Designing a minibinder against the ferric uptake regulation protein

The surface this binder covers on the ferric uptake regulation protein of Endozoicomonas montiporae is made mostly of helices and loops. One helix presents leucine, alanine, threonine, tyrosine and arginine side chains, with further charged groups of both signs around it.

Target sequence: MSSHKLKEAGLKVTLPRVKVLEAMESLVGSHVSAEDVYKLLLENKTDIGLATIYRILNQFEEVGILTRHNFDGAVARFELKSSNHHDHMICTNSGEIIEFTDPIIEARQKEIAREKGYELLGHSLVLHVKRTGSPA

The 92-residue binder meets this surface with its strands and loops, and starts as: MGKEIIFEDKEGNELKVALSRDKDEGIYDLVFSFKKKGEEEYVVIGEESFSDENPEEELKKVLEKHKKNPEIRKFFKRVYKALKKQIKEFSQ

A model of the two together, with the target as the first chain:
Amino acid sequence: MSSHKLKEAGLKVTLPRVKVLEAMESLVGSHVSAEDVYKLLLENKTDIGLATIYRILNQFEEVGILTRHNFDGAVARFELKSSNHHDHMICTNSGEIIEFTDPIIEARQKEIAREKGYELLGHSLVLHVKRTGSPA
Amino acid sequence: MGKEIIFEDKEGNELKVALSRDKDEGIYDLVFSFKKKGEEEYVVIGEESFSDENPEEELKKVLEKHKKNPEIRKFFKRVYKALKKQIKEFSQ
């Protein structure tokens, strides 16, 4: 299960790596900091230090297991890498992160690159939003 | 389980120092994080790993790399003393 993912990425299978990967898998759909992972592992009585968790998360990002984001500052947040790209909204009131994909936006981004003589290889879009009442 | 230490300056800013031992890799991991007064989250300003075979000597080398960082420099002696103590505790 988790050990297969580590081996496929070229990482040695160690208990700390397995536990951090399991924590990330349990948080699918969330964007978590190293401290969030640390808190979760502490709740499960898992003895892995915060600094080691930072190193493991960075290693996972380097080998393509995780994607790193810096949505609204310098604090890195991680999620399991997905084959499906999505963009993010951050609600400034609540801190809630909403994932979305819009085909019109994606097509327009590609067109802008082509119009300027480039091929779009990727993008990162973050919308900062505020609730305006009762949405329909 | 890692151990975190928080140092506060006169302005209310905080330096958090986390030292962890990874016995499987034979190393210590060290992270420096900083939070300005009034902010809610710590931002990482330094990450290091060093061998656990002669850790006090390795710690000196690692800390010297960060002596030019003002957020770390103002706590340098206290950080060094605290981390030496933690290394001794991990070795027991």
């Amino acid at each position: 299960m988790s050990s297969h993912k580590l081996k496929e990425a070229g990482l040695k299978v160690t208990l700390p790596r397995v536990k951090v990967l399991e924590a990330m898998e349990s948080l699918v759909g969330s964007h978590v900091s190293a401290e969030d992972v640390y808190k979760l592992l502490l709740e499960n009585k898992t003895d892995i230090g915060l600094a080691t968790i930072y190193r493991i998360l960075n290693q996972f990002e380097e080998v393509g297991i995780l994607t790193r984001h810096n949505f609204d500052g310098a604090v890195a947040r991680f999620e399991l890498k997905s084959s499906n790209h999505h963009d993010h909204m951050i609600c400034t009131n609540s801190g809630e992160i909403i994932e979305f994909t819009d085909p019109i936006i994606e097509a327009r981004q590609k067109e802008i690159a082509r119009e300027k003589g480039y091929e779009l290889l990727g993008h990162s879009l973050v919308l900062h939003v505020k609730r305006t009442g009762s949405p329909a | 389980m890692g151990k975190e230490i928080i140092f506060e300056d006169k302005e209310g800013n905080e330096l958090k120092v986390a030292l962890s031992r990874d016995k499987d890799e034979g190393i210590y991991d060290l992270v420096f994080s900083f939070k300005k007064k009034g902010e809610e989250e710590y931002v990482v300003i330094g990450e290091e790993s060093f061998s656990d075979e002669n850790p006090e000597e390795e710690l000196k080398k690692v800390l010297e790399k960060h002596k030019k960082n003002p957020e770390i420099r103002k706590f340098f002696k206290r950080v060094y003393k605290a981390l030496k103590k933690q290394i001794k505790e991990f070795s027991q």

All structures and effects described here come from computer prediction, and none has been confirmed by experiment. Each variant makes one swap in the template, meaning the best binder design so far.

1. What does reversing a loop charge with E40K do? Computed binding is essentially unchanged. Neither Glu40 nor Lys40 keeps up a contact with the target, which probably explains why the sign of the charge matters so little. The starting design remains the template.

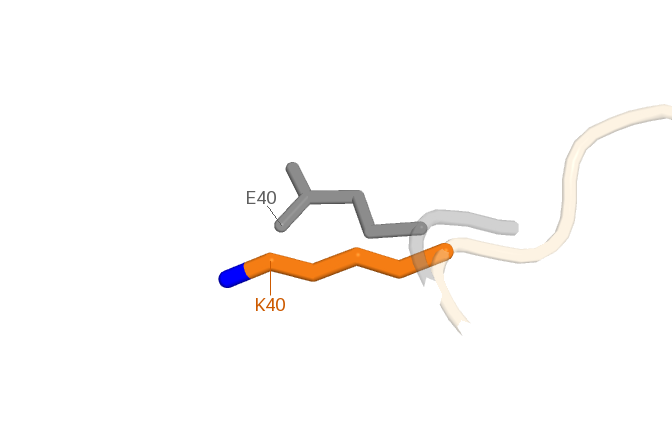
The E40K swap, with the old side chain gray and the new one orange; target residues, blue in close-ups, are too distant to appear here. Dashes in these pictures mark polar contacts in a single prediction; the text goes by what most predictions agree on, which may be fewer bonds.

2. How does V44T, in the binder's fourth strand, fare? It is predicted to impair binding. Val44 rests against the target's Tyr54, whereas the variant cannot be placed reliably on the target. Threonine has nearly valine's shape but trades a methyl for a hydroxyl, so the ring seems to prefer a nonpolar neighbour. Val44 stays.

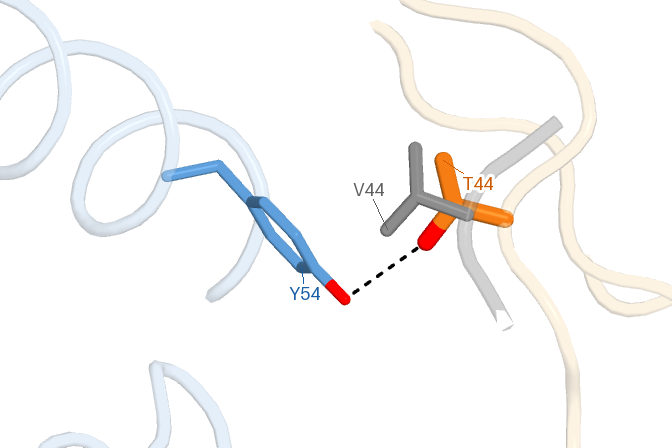
The V44T swap beside the target's Tyr54.

3. What follows from K16R in the second strand? Computed binding goes up sharply. Arg16 forms a salt bridge with the target's Glu35, as Lys16 does, and the binder's Glu4 gains a hydrogen bond to the target's Tyr38. Arginine's broad charged group may offer a better bridging geometry that also settles the neighbouring strand. This variant becomes the template.

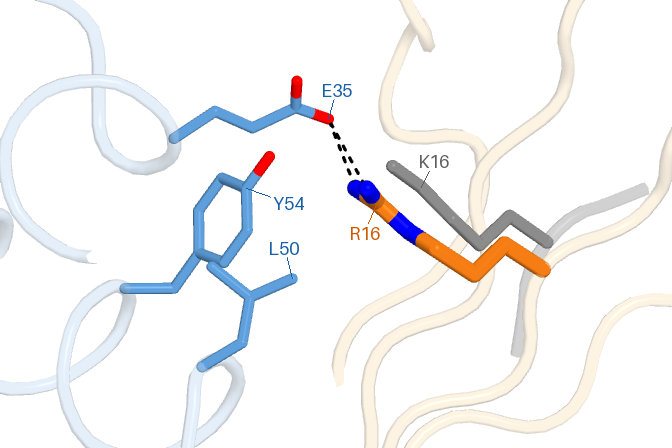
The K16R swap with the target's Glu35, Leu50 and Tyr54.

4. What happens when Y42D puts an acid in a binder loop? The variant is expected to be a much weaker binder. Tyr42 only grazes the target's Glu35 and Val75, and Asp42 grazes Ala74 and Val75. However, the binder's Arg16 loses its bridge to Glu35, and its Glu4 loses the bond to the target's Tyr38. The new charge may repel Glu35 or draw Arg16 away. The swap is dropped.

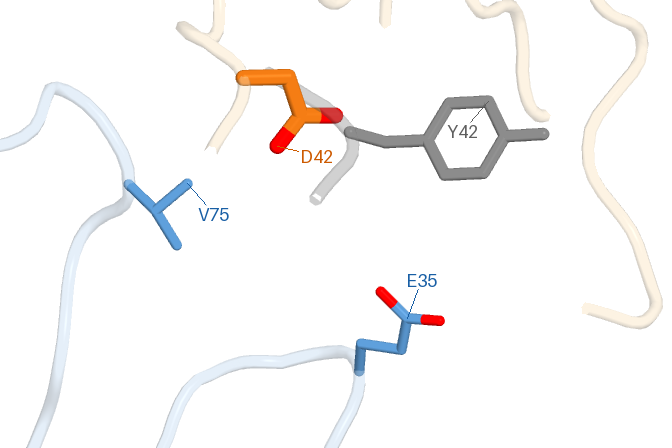
The Y42D swap near the target's Glu35 and Val75.

5. How does a short polar side chain compare in R16T? The predicted effect is negative. Thr16 makes no lasting target contact, so the bridge to the target's Glu35 disappears, as does the bond from binder Glu4 to target Tyr38. Threonine presumably lacks the necessary reach and charge, and the template keeps Arg16.

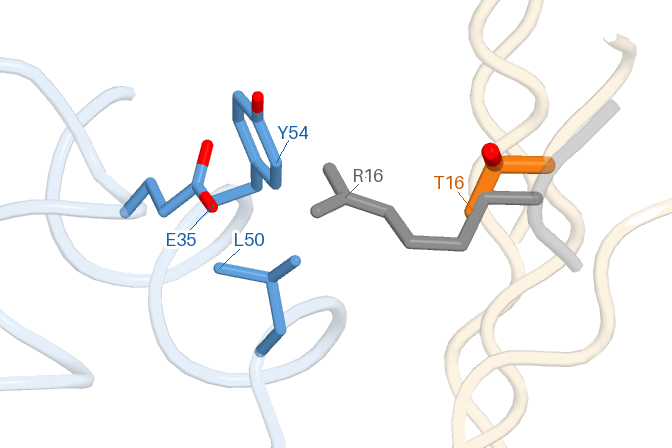
The R16T swap, shown with target residues Glu35, Leu50 and Tyr54.

6. What comes of making a loop residue nonpolar with E25V? It is expected to reduce affinity greatly. In the template, Glu25 forms a salt bridge with the target's Arg17; with valine, no dependable binding arrangement emerges. The missing charge pair is the likely cause, and Glu25 is retained.

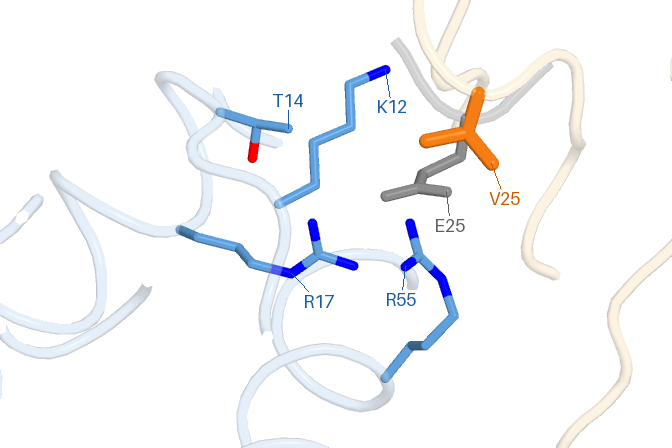
The E25V variant laid onto the template's pose, with the target's Lys12, Thr14, Arg17 and Arg55.

7. What does S20Y do in the second strand? Computed binding goes down steeply. Ser20 sits against the target's Gly49 and hydrogen-bonds to the backbone of its Ala51, while the variant's position on the target is uncertain. So close an approach to the main chain probably leaves no room for a ring. The template is unchanged.

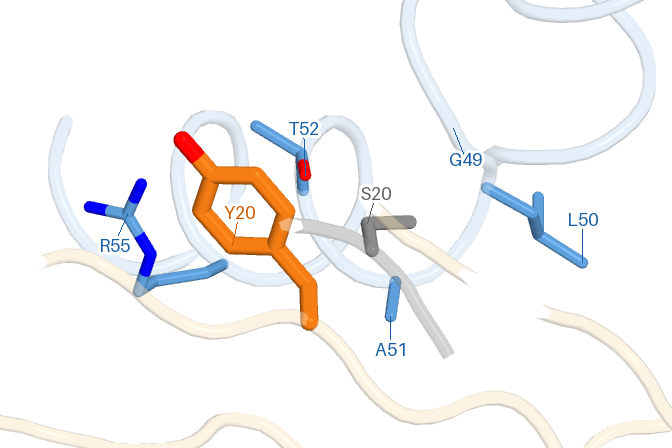
The S20Y swap among the target's Gly49, Leu50, Ala51, Thr52 and Arg55.

8. How does the hydrophobic swap R16I turn out? This variant is expected to be a weaker binder. Ile16 finds no steady partner, and the links to the target's Glu35 and Tyr38 are lost, as with threonine. Together, the swaps here suggest a need for a long, positive side chain, best met by arginine, which stays.

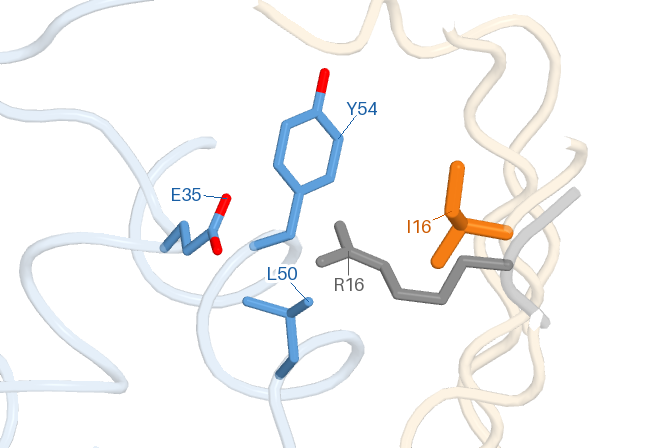
The R16I swap alongside the target's Glu35, Leu50 and Tyr54.

9. What is the effect of S33L in the third strand? It is predicted to improve binding. Ser33 scarcely reaches the target's Tyr54, but Leu33 packs against it, plausibly burying more of a ring already met by the binder's Val31 and Val44. The binder's Ser20 also shifts its hydrogen bonding from the target's Ala51 backbone to the backbone and side chain of Thr52. This variant is the new template.

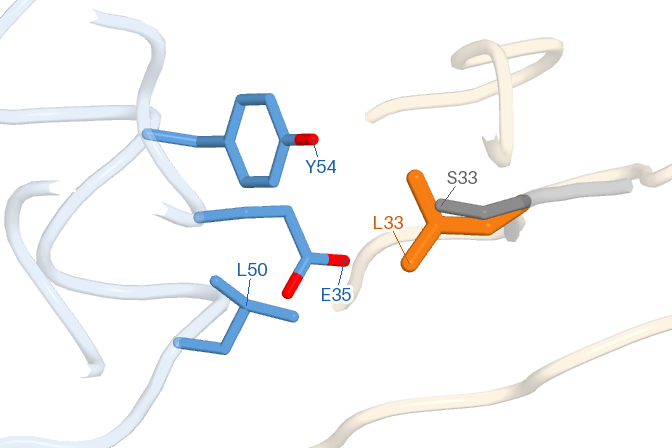
The S33L swap with the target's Glu35, Leu50 and Tyr54.

10. Does trimming a third-strand side chain with I27V matter? The predicted effect is neutral. Ile27 lies against the target's Arg55, and the shorter Val27 only brushes it. That packing appears to add little, perhaps because the binder's Asp22 and Asp29 already hold the arginine by charge. Ile27 stays.

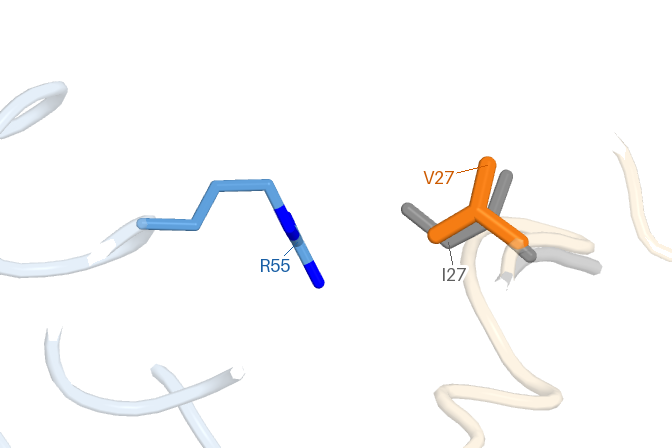
The I27V swap next to the target's Arg55.

11. What about I5T in the first strand? Computed binding holds about level. Neither Ile5 nor Thr5 engages the target consistently, and new packing between binder Ala18 and target Leu50 brings no evident benefit. The swap is not carried forward.

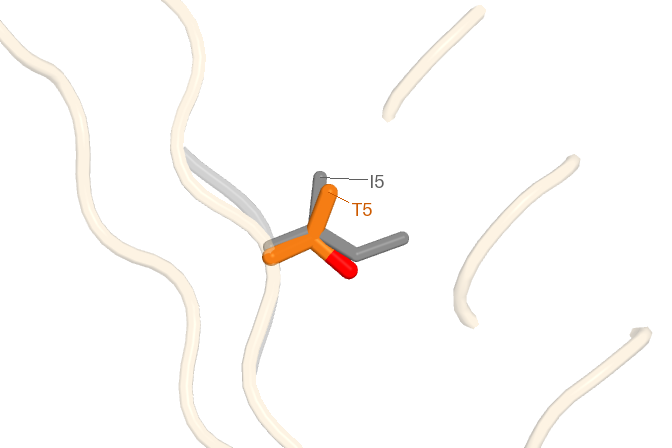
The I5T swap, with no target residue near enough to draw.

12. How does shortening a loop acid with E25D play out? Affinity is expected to stay much the same. Asp25 keeps the bridge to the target's Arg17 and adds one to Arg55, while the binder's Ser20 moves its hydrogen bonding from target Thr52 back to Ala51. Set beside E25V, this suggests that negative charge matters more here than length. The template keeps Glu25.

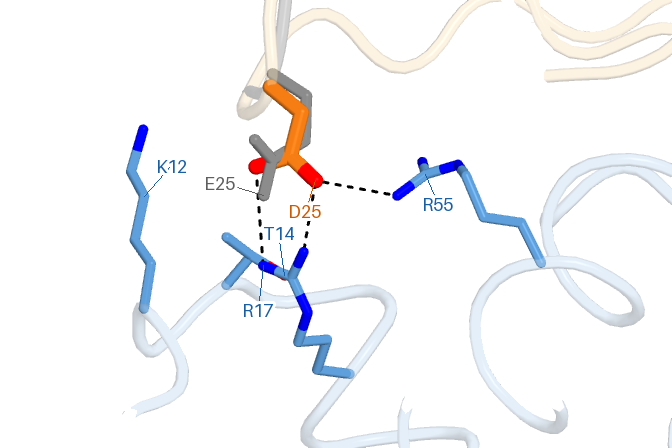
The E25D swap with target residues Lys12, Thr14, Arg17 and Arg55.

13. What does Y80R change in the binder's second helix? It is predicted to leave binding about as it is. Neither Tyr80 nor Arg80 has a stable target contact, which may be why so large a chemical change goes unnoticed. Tyr80 remains.

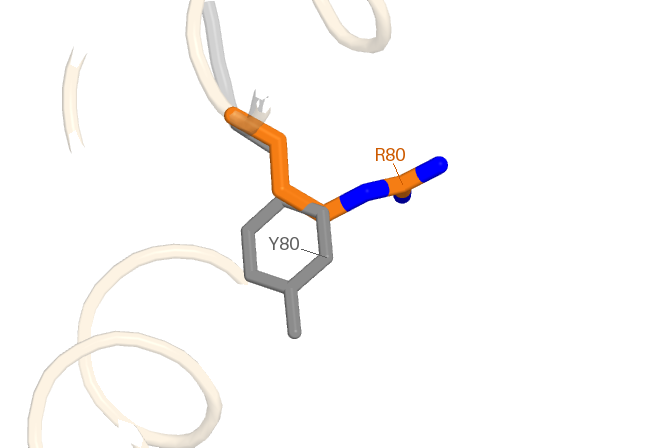
The Y80R swap, with no target residue within drawing range.

14. What happens when D24G removes a loop side chain? Computed binding hardly moves. Asp24 touches the target's Thr14 and hydrogen-bonds through its own backbone to the target's Lys12, whereas Gly24 maintains neither contact. These contacts seem dispensable, though they do not themselves show why. The swap is not adopted.

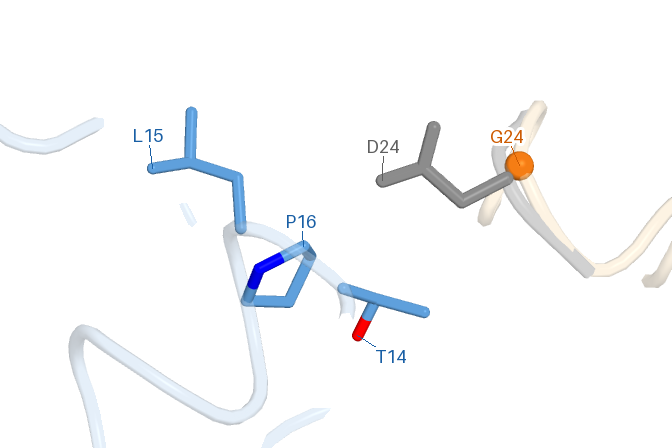
The D24G swap near the target's Thr14, Leu15 and Pro16.

15. How does D22Y in the second strand fare? The predicted effect is strongly negative. Asp22 forms a salt bridge with the target's Arg55, and with Tyr22 the model reaches no trustworthy complex. Lost charge, added bulk or both could be responsible; this swap cannot separate them. Asp22 is kept.

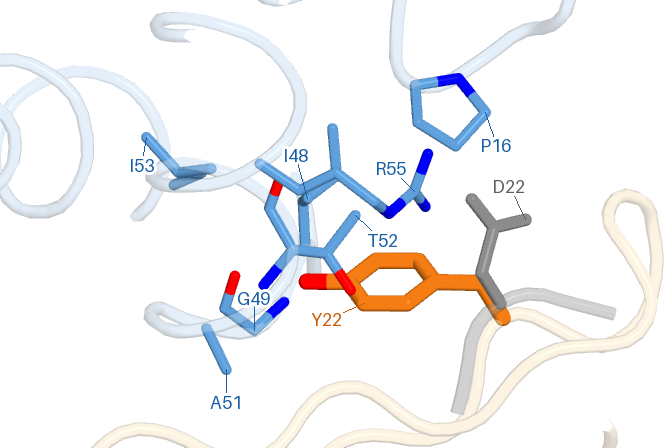
The D22Y variant laid onto the template's pose, with target residues including Pro16, Ala51, Thr52 and Arg55.

16. What does M1L do at the binder's amino terminus? The variant is expected to bind about as well as the template. Both Met1 and Leu1 lean on the target's Asp47 and share a main-chain hydrogen bond with it, an interaction that should depend little on the side chain. Met1 stays.

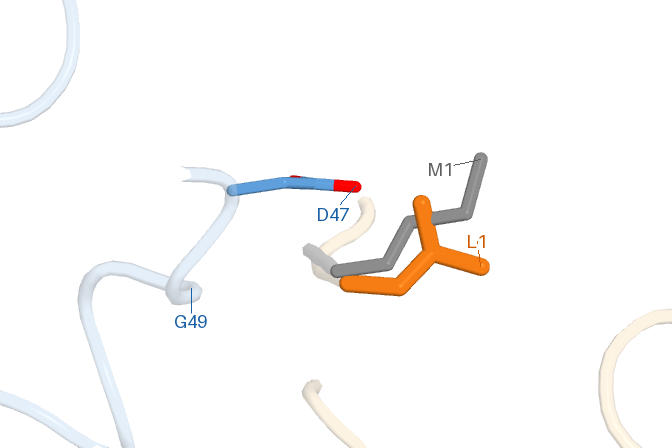
The M1L swap beside the target's Asp47 and Gly49.

The best design overall carries K16R and S33L. Its interface is modelled with confidence, and it is expected to be a much stronger binder than the starting design.

Final sequence: MGKEIIFEDKEGNELRVALSRDKDEGIYDLVFLFKKKGEEEYVVIGEESFSDENPEEELKKVLEKHKKNPEIRKFFKRVYKALKKQIKEFSQ

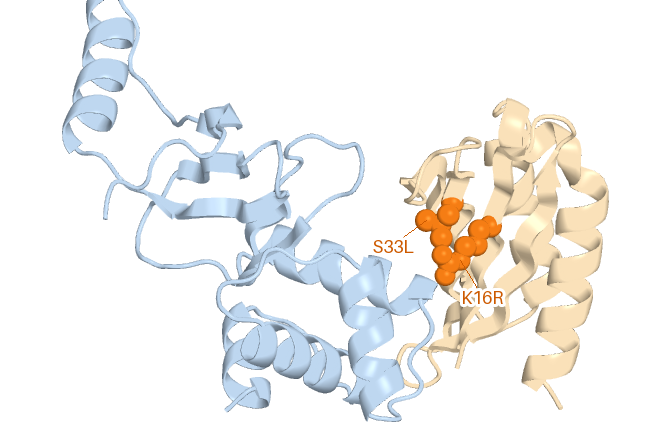
The whole final complex, with the target pale blue, the binder pale orange and the side chains that differ from the start as orange spheres.

Against this target, the predictions favor nonpolar cover for its Tyr54, flanked by matched charges. Binder Val31, Leu33 and Val44 supply the cover. Arginine is the best of the residues tried at binder position 16, opposite the target's Glu35. The target's Arg17 is suited by either acid at position 25, and its Arg55 by aspartate at position 22. Position 20 appears to need a small residue, such as serine, that can hydrogen-bond to the target's backbone. Binder Asp29 and Glu41 also bridge to the target's Arg55 and Arg77 respectively, although no swap tests them, or Val31.

The predictions argue against bulky rings at binder positions 20 and 22, uncharged residues at 16 and 25, an acid at 42 and a polar side chain at 44. They show little to gain from the swaps tried away from the contact surface.